Nanobody designs against a Slackia LysR family regulator

The binder, a nanobody, covered a surface of the LysR family transcriptional regulator from Slackia where helices, a short loop and neighbouring strands meet, mixing hydrophobic side chains with charged and polar ones. Every structure and binding effect described here is a prediction from computation, not a measurement.

Target sequence: MNTEHLRYFITTVETSSYAEAARILFITPEGVSKAIKTLEKDYGVPLFEKDGRNIRPTQNGLCFYRKAKQLADGLIDMREWSKNVKQGIRQDE

Starting binder: QVQLQESGGGLVQAGGSLKLSCTASGLTDRILILGWFRQIARKKREFVASINVLNGRTNYLDSVKGRFIISRDDAKNTLYLQMNSLKPEDTAVYYCAAGYGPSEYYDSSKYKYWGQGTQVTVSS

In silico complex, binder last:
């Protein structure tokens, strides 16, 4: 799955709202929902459940969130590493 | 079972400070929002402050912003409300609350678990 779908998922868990996540991500709520459904299909588990007009993560959704955050943090670290390399900062430190 | 217990209330003079504590037991990882509400006699519970469990984002009632600070200590399973520059209109019963989702953090109906409350009285 691509890194954009990961970011969409993380934001949706943290807001528990397709509409709020869409606003933060500058996309439509349908776009968020489709990305979530793709992830659920690919991994074979439901990640959200209904909570009235809103949503909330399932237990599997929270487990997936922790894994997704680790991956997202790792990508940030790689970007920081590459900036340091370009500036001549030593990697072994 | 989830249990919340407030403490730290009392009588204080205007301009004074209090720190409320809320000890929690039985919280599951499904609890994603923690908050403080207050109730003045015969009125609805009023949102005061919330903290998002996943990312630490806080929200405050406008009239307490800059005076009140919500925080938590995960190691002690304790939620705090530091109340500074207290005014007589802050007099209320203060409740600790926990809910499943951070959307609509200001809406008391979105919080499933509640403490029994602690009285804060601010004299002029």
């Amino acid at each position: 799955m691509n890194t954009e779908h990961l970011r969409y998922f993380i934001t949706t868990v943290e807001t528990s709202s397709y509409a709020e996540a869409a606003r933060i991500l500058f996309i439509t709520p349908e776009g968020v929902s489709k990305a979530i459904k793709t992830l659920e299909k690919d991994y074979g588990v439901p990640l959200f459940e209904k909570d009235g007009r809103n949503i909330r993560p399932t237990q599997n959704g929270l487990c997936f969130y922790r894994k997704a955050k680790q991956l997202a943090d790792g990508l940030i670290d790689m970007r920081e590493w590459s900036k340091n390399v370009k500036q001549g900062i030593r990697q072994d430190e | 079972q989830v249990q919340l217990q407030e403490s730290g209330g009392g009588l204080v003079q205007a301009g004074g400070s209090l720190k409320l504590s809320c000890t929690a037991s039985g919280l599951t990882d499904r609890i994603l929002i923690l908050g403080w509400f207050r109730q003045i006699a015969r009125k609805k519970r009023e949102f005061v402050a919330s903290i998002n469990v996943l990312n630490g984002r806080t929200n405050y009632l406008d009239s307490v912003k800059g005076r009140f600070i919500i925080s938590r200590d995960d190691a002690k399973n304790t939620l705090y409300l530091q109340m500074n520059s207290l005014k007589p209109e802050d007099t209320a019963v203060y409740y600790c609350a926990a809910g499943y989702g951070p959307s609509e953090y200001y809406d008391s109906s979105k919080y499933k678990y509640w403490g029994q409350g602690t009285q804060v009285t601010v004299s002029s």

Residues are numbered sequentially along each chain, not by an antibody scheme. Each trial edited the binder and was compared with the parent, the best design up to then.

Trial 1. Our model estimated that tyrosine 100 to glutamate with proline 102 to alanine, both in CDR3, boosted binding. Tyr100 had rested against target Arg56, whereas Glu100 formed a salt bridge with it. Ala102 still touched target Thr15 and added a backbone hydrogen bond to Ser16. Either change could have helped, and both were carried forward.

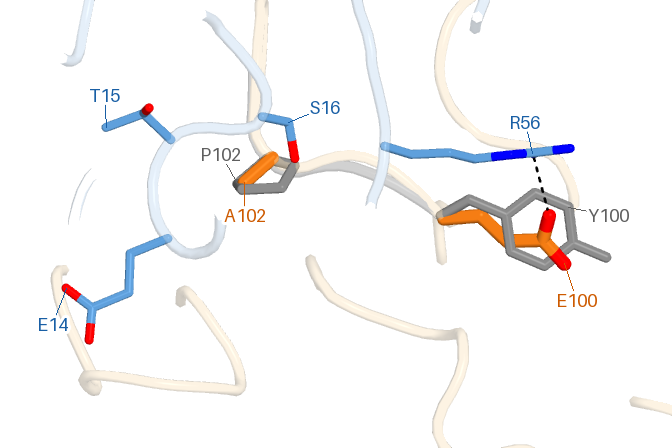
Tyrosine 100 to glutamate and proline 102 to alanine near target Thr15, Ser16 and Arg56, with old side chains gray, new ones orange and target residues blue. Here and below, any dashes link polar atoms that lie close in one sampled model; the text goes by what most predictions agree on, which may be fewer bonds.

Trial 2. Alanine 102 to histidine made the binder's predicted binding far worse. His102 hydrogen-bonded to target Ser16 and the backbone of Val13 and Glu14, but binder Ser103 lost its backbone bond to target Thr15, and binder Asp29 its bond to target Gln59. The bulky ring probably displaced a closely fitted loop. The parent stayed.

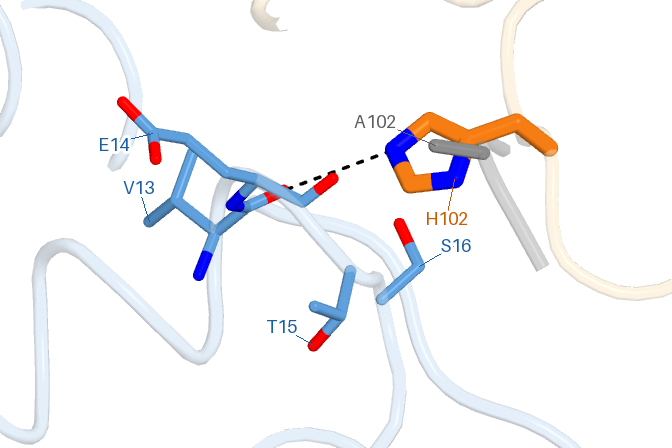
Alanine 102 to histidine beside target Val13, Glu14, Thr15 and Ser16.

Trial 3. Serine 103 to histidine, in CDR3, yielded a binder predicted to grip less firmly than the parent, and was dropped. His103 kept the backbone bond to target Thr15 and reached Ser17, but gave up serine's hydrogen bond to target Asn54. Binder Glu104 also lost its salt bridge to target Arg53. The extra packing apparently did not repay these polar losses.

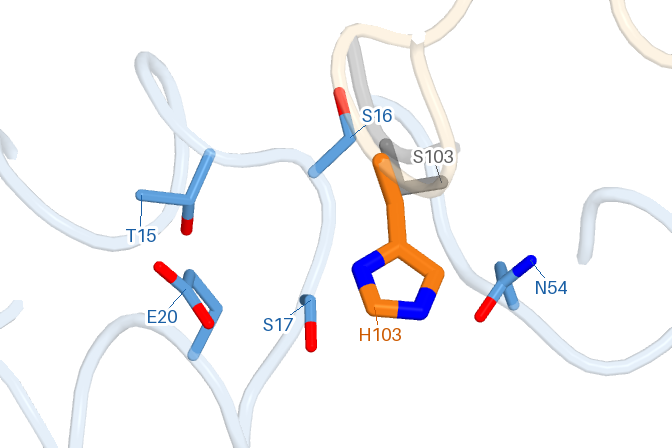
Serine 103 to histidine near target Thr15, Ser16, Ser17 and Asn54.

Trial 4. In silico, affinity declined with aspartate 29 to glutamate and arginine 30 to glycine in CDR1, plus asparagine 52 to valine in CDR2. Glu29 kept a salt bridge to target Arg66 but lost the bond to Gln59. Gly30 could not pair with target Glu49, nor Val52 hydrogen-bond to the Glu14 backbone. Binder Leu54 also came away from target Val13 and Glu14. No single loss could be blamed, and the parent stayed.

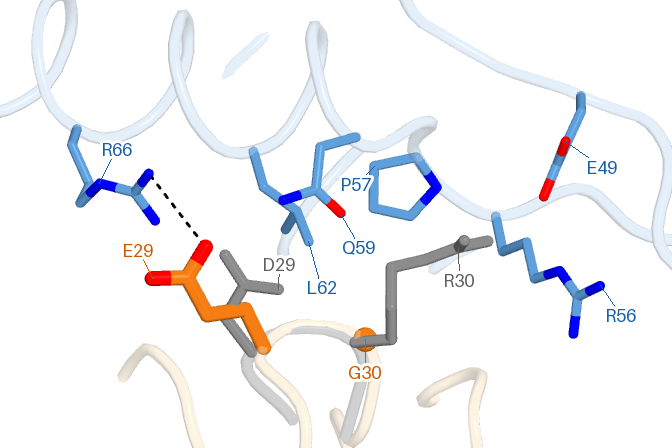
Aspartate 29 to glutamate and arginine 30 to glycine near target Glu49, Gln59 and Arg66.

Trial 5. Our model estimated that arginine 30 to serine, alanine 102 to proline and serine 103 to asparagine together greatly diminished binding. Ser30 was too short and uncharged to bridge to target Glu49. Pro102, which has no backbone NH, lost the bond to target Ser16, and Asn103 lacked the backbone pairing with Thr15. CDR1 and CDR3 were probably loosened together, and none of the edits was kept.

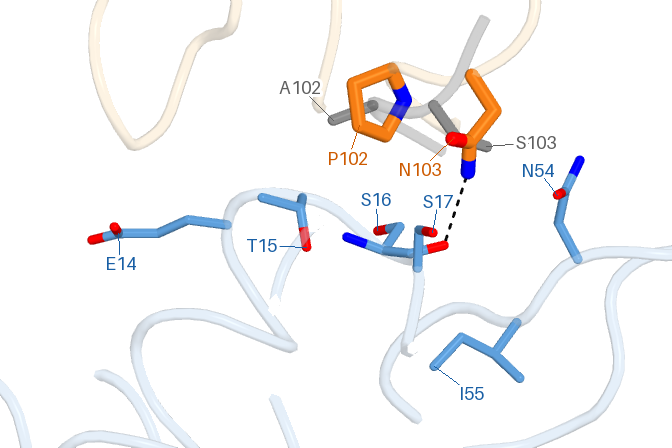
Alanine 102 to proline and serine 103 to asparagine near target Thr15, Ser16 and Asn54.

Trial 6. Leucine 32 to phenylalanine, in CDR1, worsened predicted binding and was discarded. Leucine had lain against target Pro57, and the ring reached Leu62 as well. However, the salt bridges from binder Arg30 to target Glu49 and from binder Glu104 to target Arg53 disappeared, suggesting that the added bulk shifted the binder.

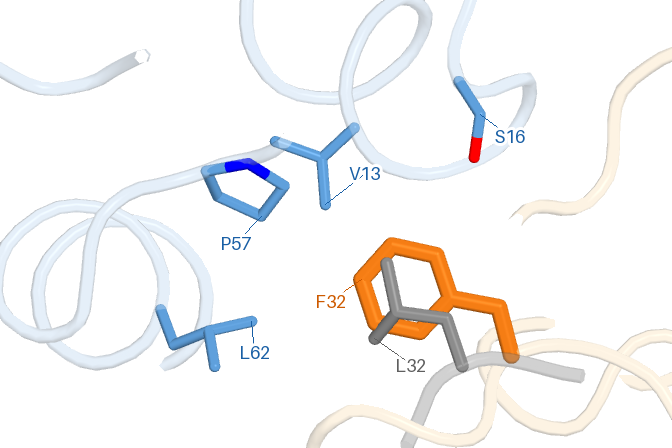
Leucine 32 to phenylalanine near target Pro57 and Leu62.

Trial 7. Arginine 30 to serine with glutamate 104 to glycine, the latter in CDR3, gave a weaker modelled grip. The edits removed the salt bridges to target Glu49 and Arg53, respectively, and the binder's hydrogen bonds to Gln59 and Thr15 went too. Relieving the like-charge approach of binder Arg30 to target Arg56 evidently did not compensate. The parent stayed.

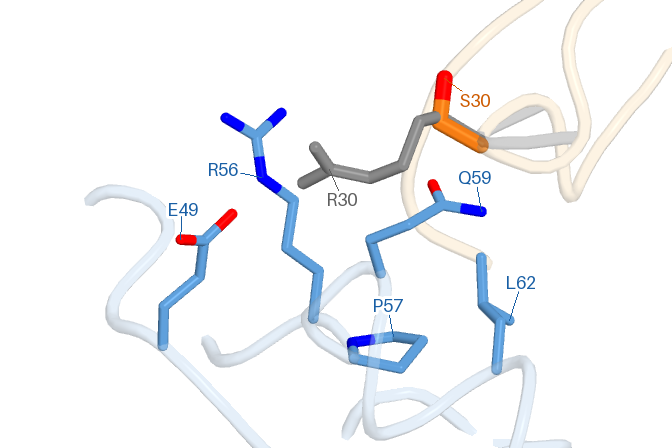
Arginine 30 to serine near target Glu49, Arg56 and Leu62.

Trial 8. In silico, the affinity of the leucine 54 to glycine variant fell far below the parent's. This CDR2 leucine had nestled against target Val13, Glu14 and Tyr65. Without it, the binder could not be placed reliably, so its new contacts were uncertain. The leucine probably served as a hydrophobic anchor, and it was retained.

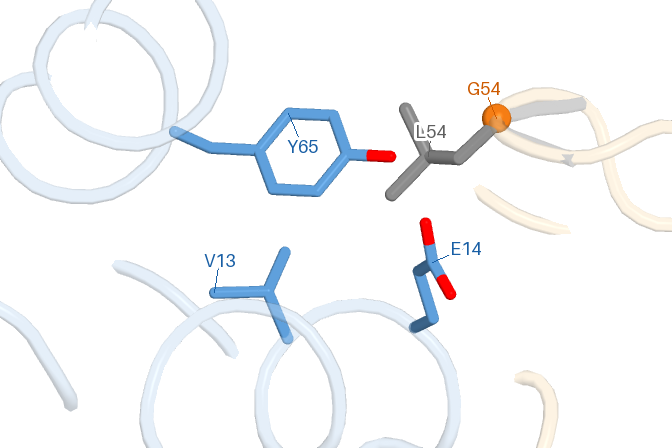
Leucine 54 to glycine, overlaid on the parent's pose, beside target Val13, Glu14 and Tyr65.

Trial 9. Our model estimated that lysine 110 to arginine, in CDR3, boosted binding. Lysine had made no lasting contact, while arginine formed a salt bridge with target Asp51 and lay against Asn54. Since the charge was unchanged, the longer reach and broad guanidinium group probably made the difference. This variant became the parent.

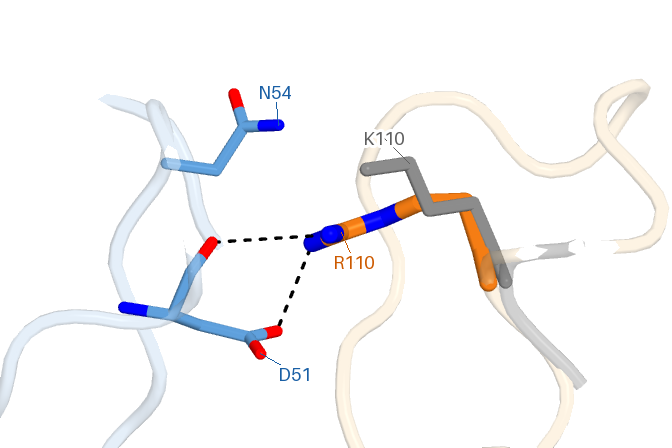
Lysine 110 to arginine near target Asp51 and Asn54.

Trial 10. Leucine 32 to methionine with serine 108 to proline made predicted binding worse, and neither was kept. Met32 held on to target Pro57 and reached Val13, but binder Leu54 lost Val13, so one contact seemingly replaced another. Position 108, in CDR3, stayed clear of the target, although proline could have altered the loop's shape.

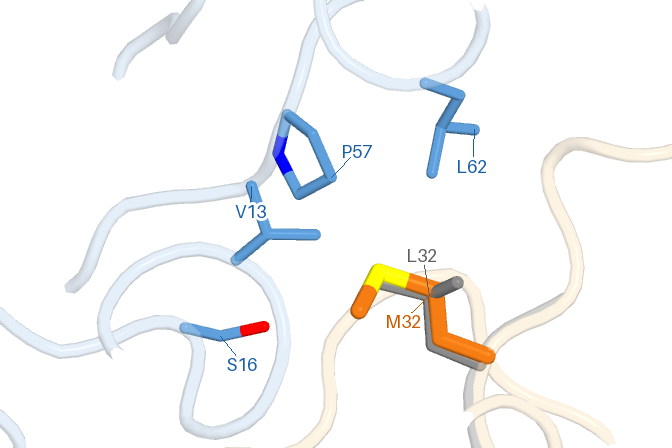
Leucine 32 to methionine near target Val13 and Pro57.

Trial 11. Serine 103 to asparagine alone yielded a binder predicted to hold less firmly than the parent. Asn103 kept the backbone pairing with target Thr15 but traded a hydrogen bond to the Ser16 backbone for one to target Asn54. That exchange did not clearly explain the decline. Serine stayed.

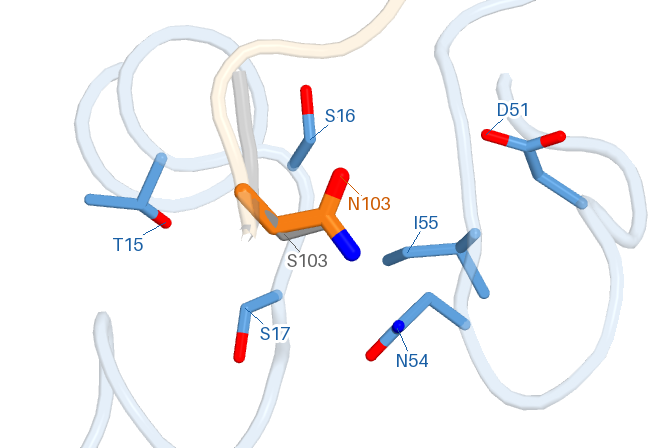
Serine 103 to asparagine near target Thr15, Ser16 and Asn54.

Trial 12. In silico, glycine 101 to tyrosine, in CDR3, left affinity on par with the parent's. Glycine had only grazed the target, whereas the ring lay across target Asn54, Ile55 and Arg56. Binder Arg30 and Glu100 gained backbone hydrogen bonds to Arg56, but the salt bridges from Glu100 to Arg56 and from binder Arg110 to target Asp51 broke. Gains and losses appeared to cancel, and the parent stayed.

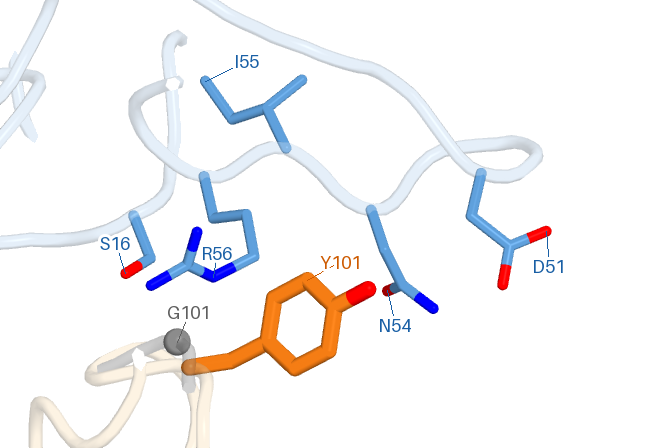
Glycine 101 to tyrosine near target Asn54, Ile55 and Arg56.

Trial 13. Our model estimated that leucine 32 to methionine with serine 103 to asparagine sharply diminished binding. Met32 again took over target Val13 from binder Leu54, while Asn103 kept serine's hydrogen bonds and added contact with target Asn54. These modest shifts did not account for so large a drop. Both edits were rejected.

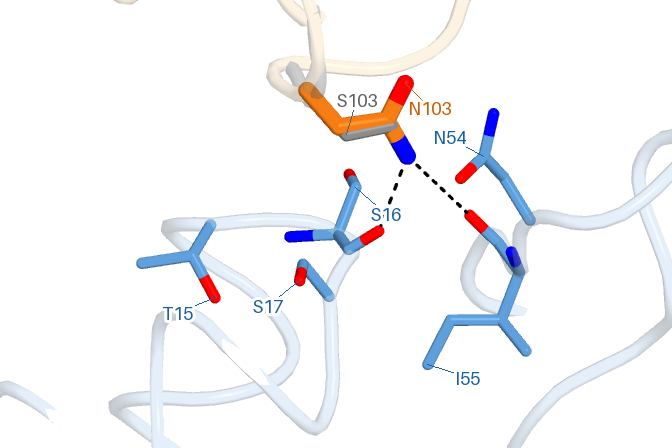
Serine 103 to asparagine near target Thr15, Ser16, Ser17 and Asn54.

Trial 14. Alanine 102 to proline with arginine 110 to lysine made predicted binding far worse. These reversions removed the backbone bond to target Ser16 and the salt bridge to Asp51, respectively. A new salt bridge between binder Arg57 and target Glu20 apparently could not make up for them, and the parent stayed.

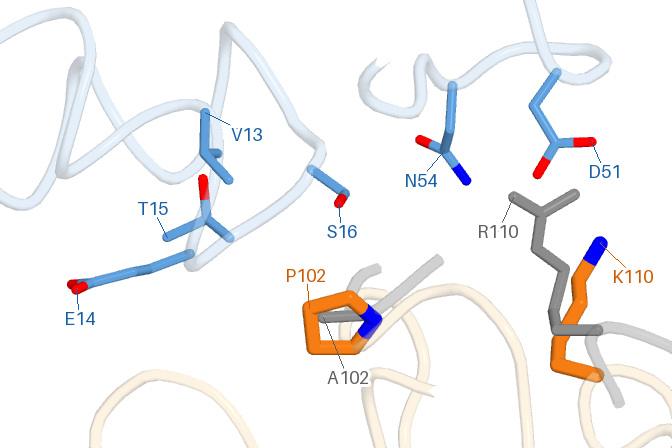
Alanine 102 to proline and arginine 110 to lysine near target Ser16, Asp51 and Asn54.

Trial 15. Glycine 101 to tyrosine, serine 103 to asparagine and tyrosine 105 to tryptophan, all in CDR3, yielded a binder predicted to grip more firmly. Tyr101 spanned target Ser16, Asn54, Ile55 and Arg56, with the same trade of salt bridges for backbone bonds as in trial 12. Asn103 kept the Thr15 pairing, lost the Ser16 backbone bond and reached Ser17. Position 105 had no stable target contact before or after. Alone, Tyr101 had been neutral and Asn103 unfavorable, so the gain may have come from their combination or indirectly from Trp105. All three were carried forward.

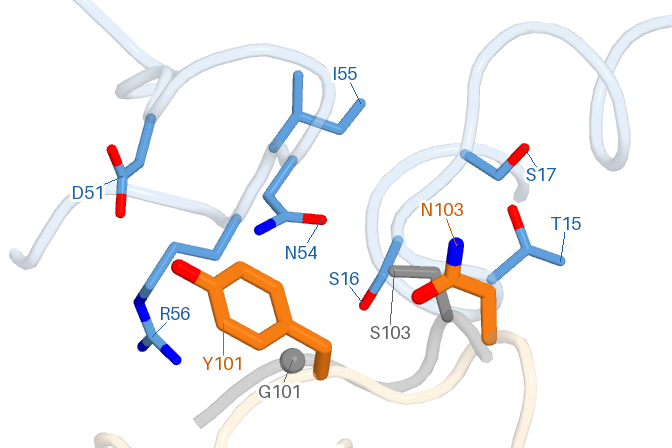
Glycine 101 to tyrosine and serine 103 to asparagine near target Ser16, Ser17, Asn54 and Arg56.

Trial 16. In silico, affinity dropped steeply with arginine 30 to isoleucine, leucine 32 to isoleucine and tyrosine 101 to proline. Ile30 touched target Gln59 and Leu62 but lost the Glu49 salt bridge and the hold on Arg56. Ile32 settled against target Pro57, while Pro101 only skimmed the surface tyrosine had covered. Binder Glu100 regained its salt bridge to Arg56, which seemingly could not offset these losses. The parent stayed.

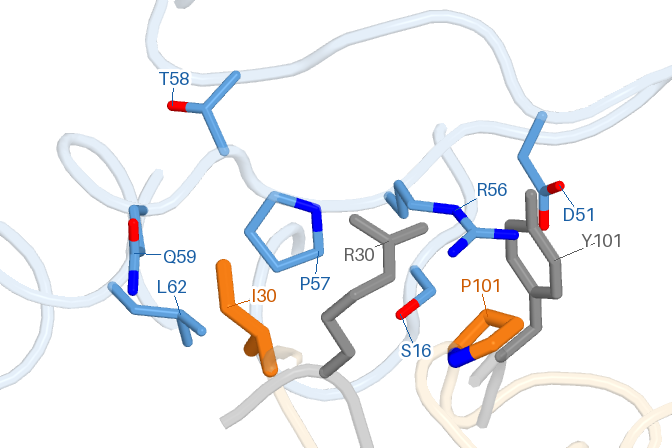
Arginine 30 to isoleucine and tyrosine 101 to proline near target Arg56, Gln59 and Leu62.

The best design overall came from trial 15. It carried Glu100, Tyr101, Ala102, Asn103, Trp105 and Arg110, had a confidently modelled interface, and was predicted to bind far better than the starting binder.

Final binder: QVQLQESGGGLVQAGGSLKLSCTASGLTDRILILGWFRQIARKKREFVASINVLNGRTNYLDSVKGRFIISRDDAKNTLYLQMNSLKPEDTAVYYCAAGEYANEWYDSSRYKYWGQGTQVTVSS

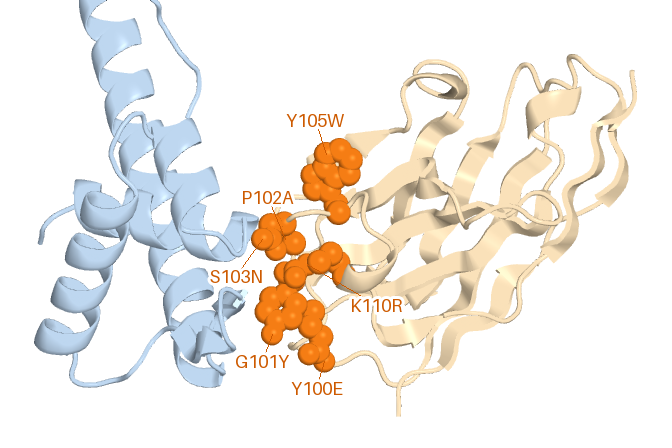
The final complex, with the target pale blue, the binder pale orange and side chains that differ from the start as orange spheres.

In CDR1 and CDR2, the predictions favored the starting residues. Binder Leu54 supplied a hydrophobic side chain for target Val13 and Tyr65, with binder Asn52 and Asn55 hydrogen-bonding to target Glu14. Binder Asp29 bonded to target Gln59, and binder Arg30 offered a long, positive side chain to Glu49. Every variant replacing Arg30 fared worse, though each carried other edits.

In CDR3, they favored a small residue with a free backbone NH at 102, against target Thr15 and Ser16, and backbone pairing between position 103 and Thr15. Serine suited 103 until asparagine arrived together with Tyr101 and Trp105. In that combination, the tyrosine ring covered target Asn54 to Arg56 and Glu100 held Arg56 through a backbone bond. Arginine was preferred to lysine at 110, where it finally hydrogen-bonded to target Asn54.

The predictions argued against stripping the side chain from binder position 54, placing histidine at 102 or 103, returning proline to 102, and enlarging Leu32. Added contacts at an edited position often came with losses elsewhere, so the model favored designs that kept all three loops seated together.